# Pairing a minibinder with an exposed strand of an IclR-ED domain

An exposed β-strand poses a double chemical problem: its backbone needs hydrogen-bond partners, while the greasy and charged side chains around it need compatible neighbours. Here the strand belongs to an IclR-ED domain-containing protein from the Burkholderia cepacia complex.

Target: MFVGRPYAVDLFATTRVTTALFVQDGSSTVRCVEKIHGPNEPLDTGNPGTCAPMHCTAAGKVILAFSGKATAQLPESLVQYTPRTIGDPAILNKELALIRRDGYGIEGEEWRRGVSAVAVPIVNRYNQVLGALSCGGQSAVSDWTDETMVQVRKIAEIMKDQARRIATAMESTRGS

Starting minibinder, 64 residues: MEYIKMSPKDIEKLGLREIFGLDDEPNLEIFVKVEGDVVKFKVKTDKGTLYIDILFDEFLKLVN

The predicted pose of the binder on its target:
Amino acid sequence: MFVGRPYAVDLFATTRVTTALFVQDGSSTVRCVEKIHGPNEPLDTGNPGTCAPMHCTAAGKVILAFSGKATAQLPESLVQYTPRTIGDPAILNKELALIRRDGYGIEGEEWRRGVSAVAVPIVNRYNQVLGALSCGGQSAVSDWTDETMVQVRKIAEIMKDQARRIATAMESTRGS
Amino acid sequence: MEYIKMSPKDIEKLGLREIFGLDDEPNLEIFVKVEGDVVKFKVKTDKGTLYIDILFDEFLKLVN
């Protein structure tokens, strides 16, 4: 079965930012299934097979936003991993609404200090969320500027195009 | 465990050029190793080196 792996490799080649594919693994976690990176990848940036909380990762938040799953599937309290983690489900739901509006989600040091990411959902023609495409790495929120956010929005548009191609490629292999 | 260079015949047999979207790379070298449940590829191209790490079970789906 051939899936949309070439488009994730192409995204890395275009952006030079560590790129990963995530799937939901249980009610409140995501699992990394593929990572594309350069020779100087920092340790502990997430490896395939590792699980991460959905409420504090870019990939997890976009899967939550687009899967139609309500906050009723989240724990009554959300674990704080950093001072930036969203621990209040009401605040998280407001962020999920913005993610649905914008088509991408951002993680700013919310799971690990010094690590930030942007993600987009991979959605098939039946509106099923297959996973998330993520770009991220070492980035401190204190270094962000208005130009940082302009660049993030531009990268997110490229990522949306690649995620659409991934979803289409998966349907083509299944259509045989 | 150390990366092992894959033969051009094994690269073609597994369809790795298509899987990775590297059909247009004339001087492609691919090295592979397995660490736990992850298959790791070191991919050398004229444009530079990139690393592709995939869950073993997910990789099997790509080549089957």
């Amino acid at each position: 079965m051939f899936v949309g792996r070439p488009y994730a490799v192409d995204l890395f080649a275009t952006t030079r930012v560590t790129t990963a594919l995530f799937v939901q693994d249980g009610s409140s976690t995501v699992r990394c299934v593929e990572k594309i990176h350069g020779p100087n990848e920092p340790l502990d940036t997430g490896n395939p097979g590792t699980c991460a909380p959905m409420h504090c990762t870019a990939a997890g938040k976009v899967i939550l936003a687009f899967s139609g799953k309500a906050t009723a599937q989240l724990p009554e309290s959300l674990v704080q991993y950093t001072p930036r983690t969203i621990g209040d489900p009401a605040i998280l739901n407001k962020e999920l609404a913005l993610i649905r509006r914008d088509g991408y989600g951002i993680e700013g040091e919310e799971w690990r200090r010094g690590v930030s990411a942007v993600a987009v959902p991979i959605v098939n023609r039946y509106n099923q969320v297959l996973g998330a495409l993520s770009c991220g790495g070492q980035s401190a929120v204190s270094d962000w500027t208005d130009e940082t956010m302009v660049q993030v929005r531009k990268i997110a548009e490229i990522m949306k195009d690649q995620a659409r191609r991934i979803a289409t490629a998966m349907e083509s292999t299944r259509g045989s | 465990m150390e990366y092992i260079k894959m033969s051009p015949k094994d690269i073609e047999k597994l369809g790795l050029r298509e899987i990775f979207g590297l059909d247009d790379e004339p001087n492609l070298e691919i090295f592979v190793k397995v660490e736990g449940d992850v298959v790791k590829f070191k991919v050398k191209t004229d444009k530079g080196t990139l690393y592709i790490d995939i869950l073993f079970d997910e990789f099997l789906k790509l080549v089957n």

The binder's third strand pairs with the target, the backbones of Y51, D53 and L55 hydrogen-bonding to target H37, K35 and V33, respectively. Its second and third helices approach the target's N-terminal segment.

All structures and outcomes here are computed predictions, not measurements. Each trial modifies, and is compared with, the working design, meaning the best so far.

## Trial 1: F20L+E58D

In which direction does F20L+E58D push binding?

Prediction: Downward. In the binder's second helix, residue 20 only grazes the target either way. In the third, the shorter D58 loses target V33. Binder L55 also loses its backbone bond and L62 its contacts, which may outweigh a new hydrogen bond from I19 to target R5.

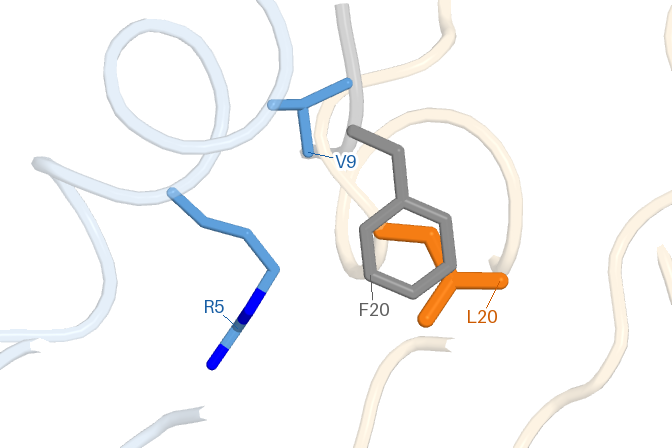
F20L beside target R5 and V9, with the old side chain gray, the new one orange and target residues blue. Each close-up shows one of several predicted models, with close polar atoms joined by dashes; the text follows the consensus of the predictions, so the two can differ.

## Trial 2: I19V+L55V

Is binding better after I19V+L55V, or not?

Prediction: Not better; about the same. Binder V19 loosens contact with target R5, while V55 gives up target G49 but retains V33, P48 and its backbone bond. A smaller aliphatic residue seems adequate.

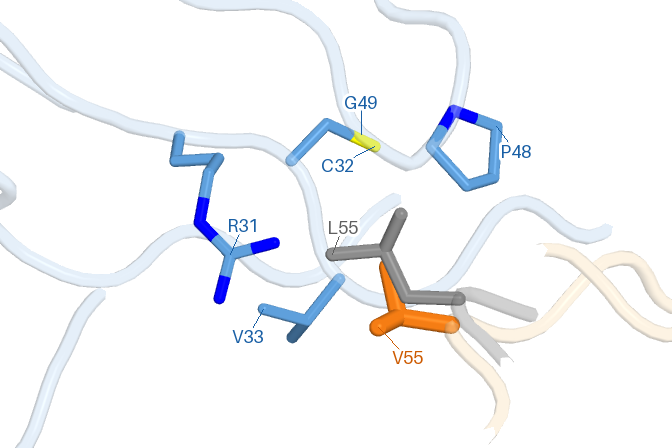
L55V near target V33, P48 and G49.

## Trial 3: F31Y+E58Y

Does F31Y+E58Y leave binding unchanged?

Prediction: Yes, essentially. Residue 31, in the binder's first strand, makes no lasting contact. Binder Y58 keeps target V33 and adds a hydrogen bond to R5, perhaps offset by binder L62 leaving target V3.

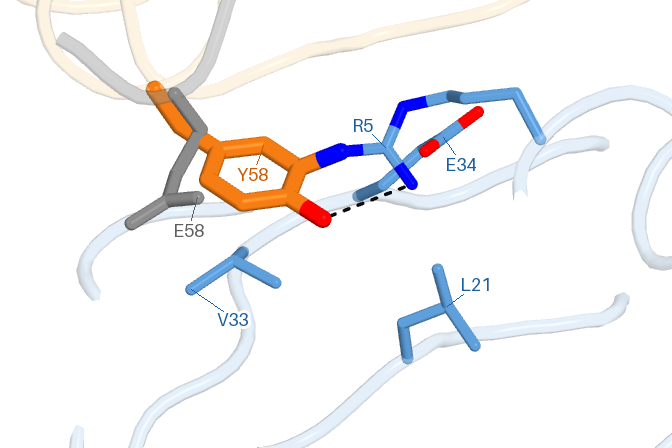
E58Y near target R5, V33 and E34.

## Trial 4: Y51H+L62W

How does Y51H+L62W alter the interaction?

Prediction: It remains much the same. Binder H51 keeps the backbone bond and a ring against target H37 and P39, losing G38. The bulky W62 retains target R5 but not V3. Both losses appear tolerable.

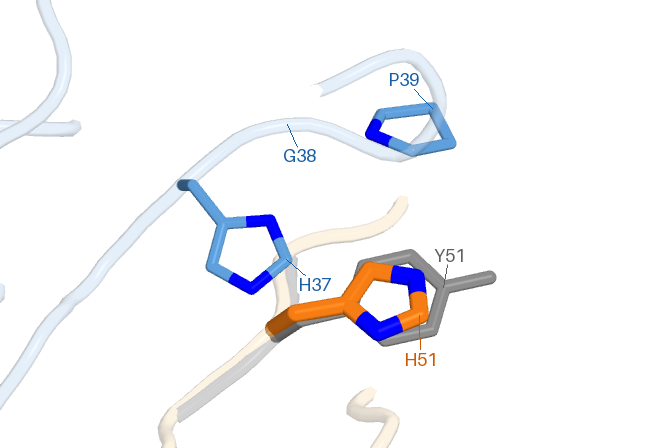
Y51H beside target H37, G38 and P39.

## Trial 5: G21I+I52K

Which way does G21I+I52K push binding?

Prediction: Sharply downward, with no reliable placement of the binder. Binder I52 ordinarily rests against target I36, where lysine would bring charge to a nonpolar contact. Replacing the flexible G21 could also strain its loop, so either replacement may be responsible.

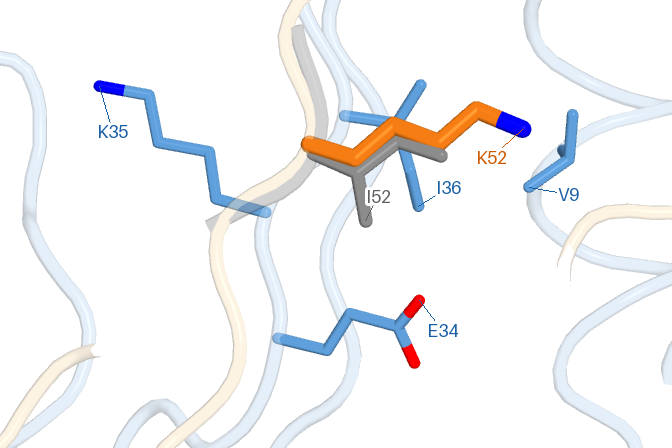
I52K laid onto the working design's pose, near target V9 and I36.

## Trial 6: T49K+E58K

Is binding better after T49K+E58K?

Prediction: No, roughly unchanged. K49, on the binder's pairing strand, merely brushes target R16 and P39, and K58 only skims target V33. Both charges can probably stay in water.

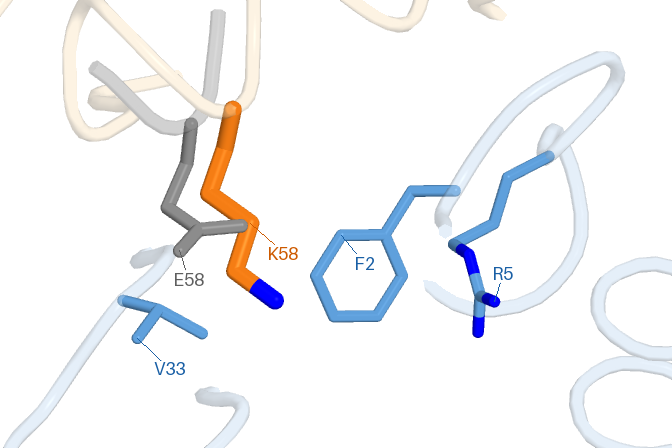
E58K near target F2, R5 and V33.

## Trial 7: E58Y+L62Q

Does E58Y+L62Q leave binding unchanged?

Prediction: No, binding goes up. Binder Y58 lies against target F2 and V33. Q62 preserves leucine's contacts with target V3 and R5, adding hydrogen bonds to R5 and the F2 backbone. A ring plausibly suits the greasy patch and an amide the polar groups, though neither is tested alone. This becomes the working design.

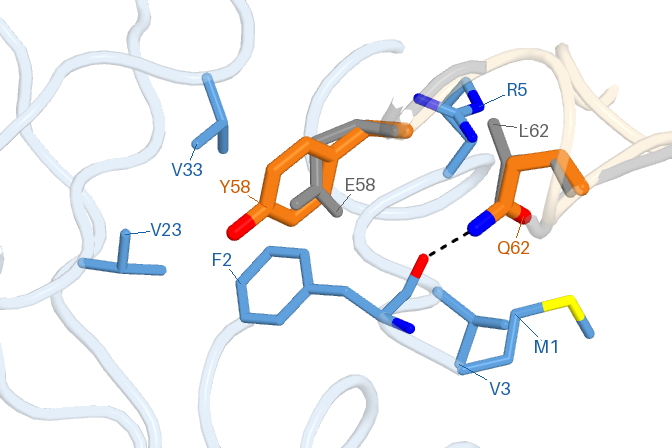
E58Y+L62Q among target F2, V3, R5 and V33.

## Trial 8: V38L+Y51M

How does V38L+Y51M alter the interaction?

Prediction: It is diminished. L38, in the binder's second strand, keeps target P48 and adds N47, while M51 loses target G38. Flexible methionine may fit this loop less well than a ring, or leucine may crowd its surroundings.

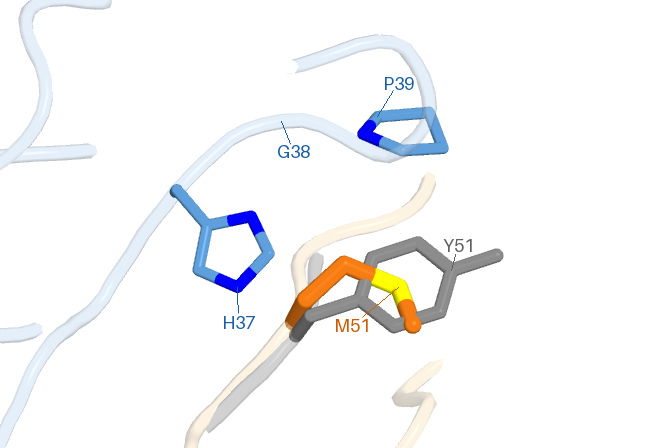
Y51M beside target H37, G38 and P39.

## Trial 9: Y51N+I54S

In which direction does Y51N+I54S move binding?

Prediction: Steeply downward, and no trustworthy bound arrangement emerges. In the working design, Y51 covers target H37 through P39, and I54 meets target R5 and E34. Small polar replacements probably sacrifice that packing and may destabilize the binder's strand.

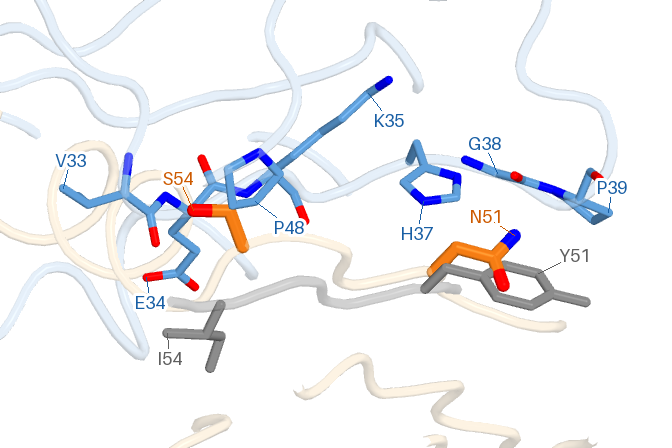
Y51N+I54S laid onto the working design's pose, near target E34, H37 and P39.

## Trial 10: F20Y+D53S

Is binding better after F20Y+D53S, or not?

Prediction: It is far worse. Binder Y20 gains a hydrogen bond to target E34, and S53 keeps aspartate's bonds to target K35 and H37. However, binder Y51 loses target G38 and P39, and I54 loses target R5, suggesting a shift that costs more than the new bond repays.

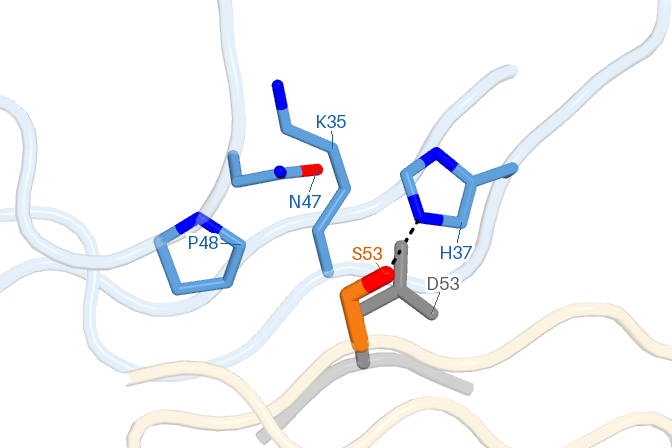
D53S near target K35, H37 and P48.

## Trial 11: D24N+Q62L

Does binding stay level with D24N+Q62L?

Prediction: No, it goes down. Binder loop residue 24 has no stable contact either way. Restoring L62 removes the hydrogen bonds to target F2 and R5, the likelier cause, and binder I19 also slips from R5.

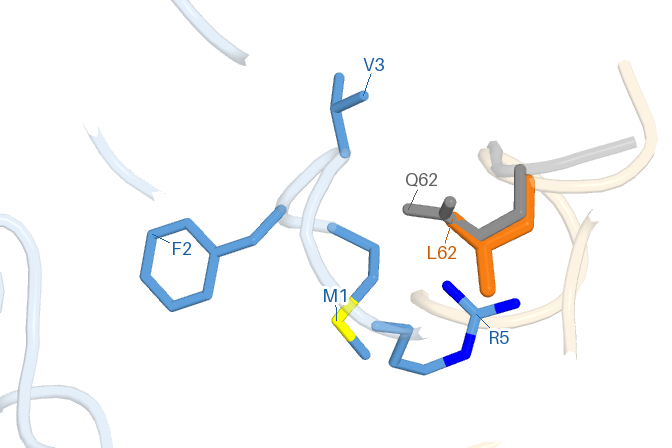
Q62L beside target M1, F2, V3 and R5.

## Trial 12: I19W+L55F

What does I19W+L55F do to the interaction?

Prediction: It weakens it. Binder W19 meets target M1 instead of R5, which binder I54 and Q62 also stop resting against. F55 reaches only leucine's existing partners. The added bulk may displace neighbours for little return.

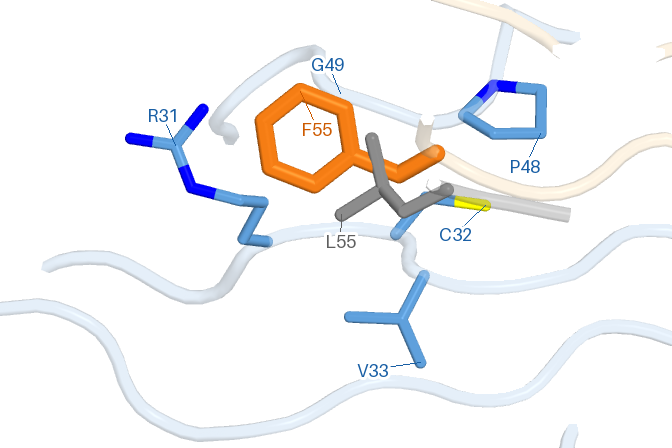
L55F near target R31, V33, P48 and G49.

## Trial 13: E18T+T49V

In which direction does E18T+T49V push binding?

Prediction: Nowhere; it stays about level. Before and after, binder residue 18 only grazes target P6, and residue 49 target P39. Such peripheral positions seem to tolerate varied chemistry.

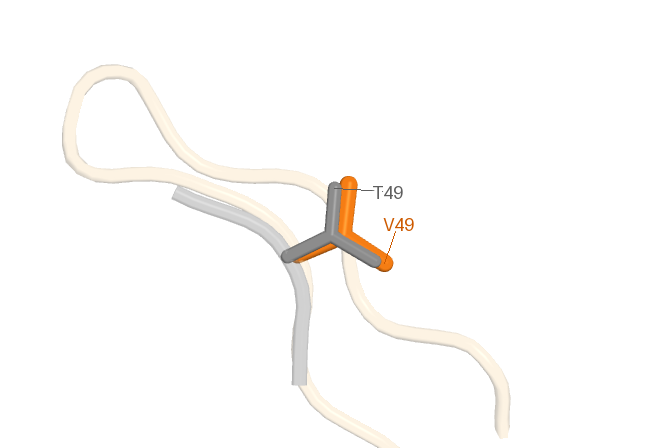
T49V, with no target residue close enough to draw.

## Trial 14: D53N+L55F

Is binding better after D53N+L55F?

Prediction: No, it is worse. Both binder residues keep their partners and hydrogen bonds, so the contacts do not explain the decline. Losing negative charge near target K35, or fitting a rigid ring against target V33 and P48, might contribute.

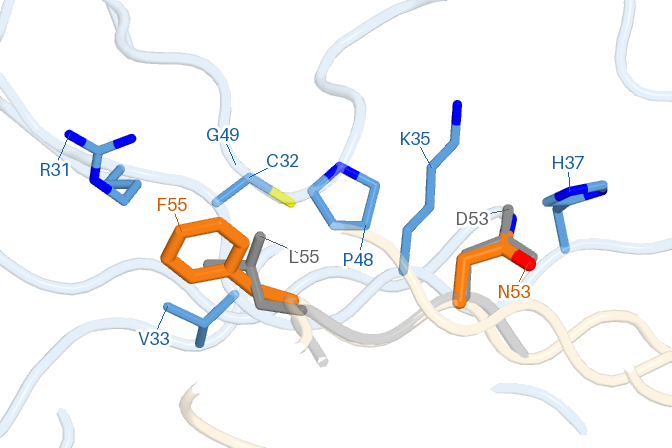
D53N+L55F near target V33, K35, H37 and P48.

## Trial 15: L55Y+Q62R

Does L55Y+Q62R leave binding unchanged?

Prediction: No, binding falls. Binder R62 still bonds to the target's F2 backbone but brings positive charge close to R5, where repulsion is plausible. Y55 gains no partners. Aromatics at 55 repeatedly accompany declines, though always alongside another replacement.

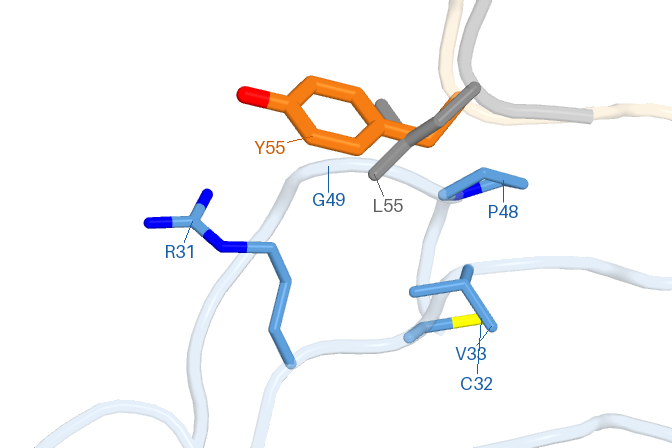
L55Y near target R31, V33, P48 and G49.

## Trial 16: Y51H+D53L

How does Y51H+D53L alter the interaction?

Prediction: It is diminished. Backbone pairing survives, but binder L53 cannot make aspartate's hydrogen bond to target H37, and H51 loses target G38 and P39. Since Y51H is tolerated in trial 4, suspicion falls mainly on D53L.

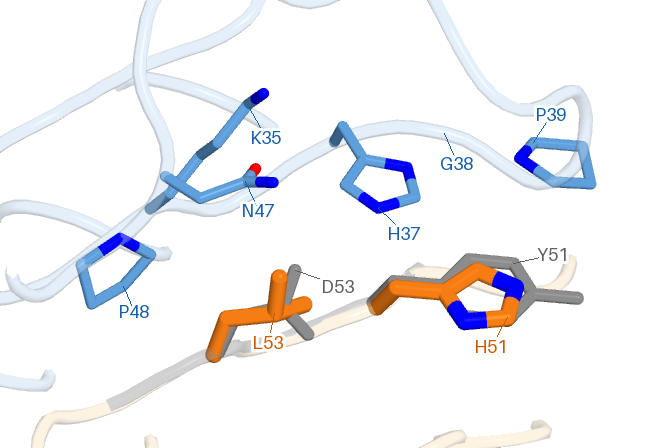
Y51H+D53L near target K35, H37, P39 and P48.

## Trial 17: I54V+L55S

Which way does I54V+L55S push binding?

Prediction: Far downward. Binder S55 keeps its backbone bond but forfeits packing against target R31, V33, P48 and G49, while V54 loses target E34. With valine tolerated at 55 in trial 2, lost nonpolar surface seems a likely cause.

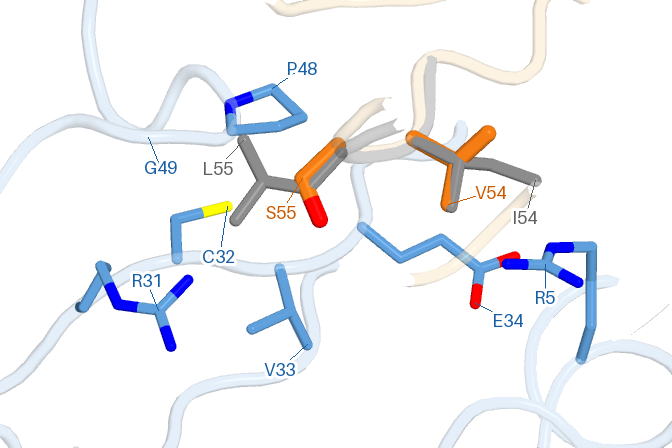
I54V+L55S near target R5, V33, E34 and P48.

## Trial 18: I19M+Q62A

Is binding better after I19M+Q62A, or not?

Prediction: Better, yes. Binder A62 touches target V3 without glutamine's hydrogen bonds, M19 only brushes target R5 and P6, and I54 leaves R5. Meanwhile, binder F20 settles against target V9. The contacts hardly explain the gain, though the helices may seat more comfortably. Both replacements join the working design.

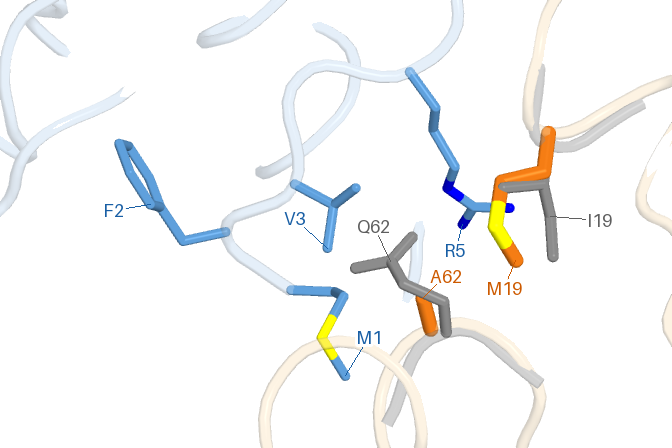
I19M+Q62A near target M1, F2, V3 and R5.

## The resulting design

The best design carries I19M+E58Y+L62A relative to the start and is predicted to bind far better, with a confidently modelled interface.

Final sequence: MEYIKMSPKDIEKLGLREMFGLDDEPNLEIFVKVEGDVVKFKVKTDKGTLYIDILFDYFLKAVN

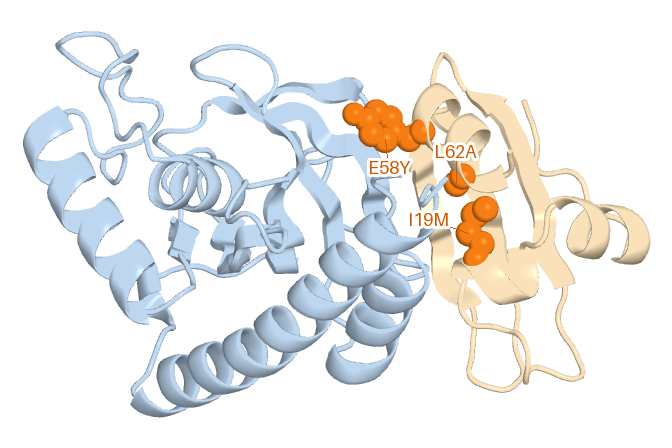
The final complex, with the target pale blue, the binder pale orange and side chains that differ from the start as orange spheres.

## What this target wants

The predictions favor a binder strand paired through positions 51, 53 and 55. They prefer a ring at 51 against target H37 and P39, aspartate at 53 for target H37, and leucine or valine at 55 against target V33 and P48. Nonpolar binder V38, L50, I52 and I54 complete this surface.

On the binder's helices, the favored combination puts F20 against target V9, Y58 against target F2 and V33, and A62, together with M19, near the target's N-terminus. Glutamine also appears to suit 62.

The predictions discourage small polar residues in place of the strand's packing side chains, lysine at 52, aromatics at 55 and positive charge at 62 beside target R5. Because replacements come in pairs, each single-position preference remains an inference.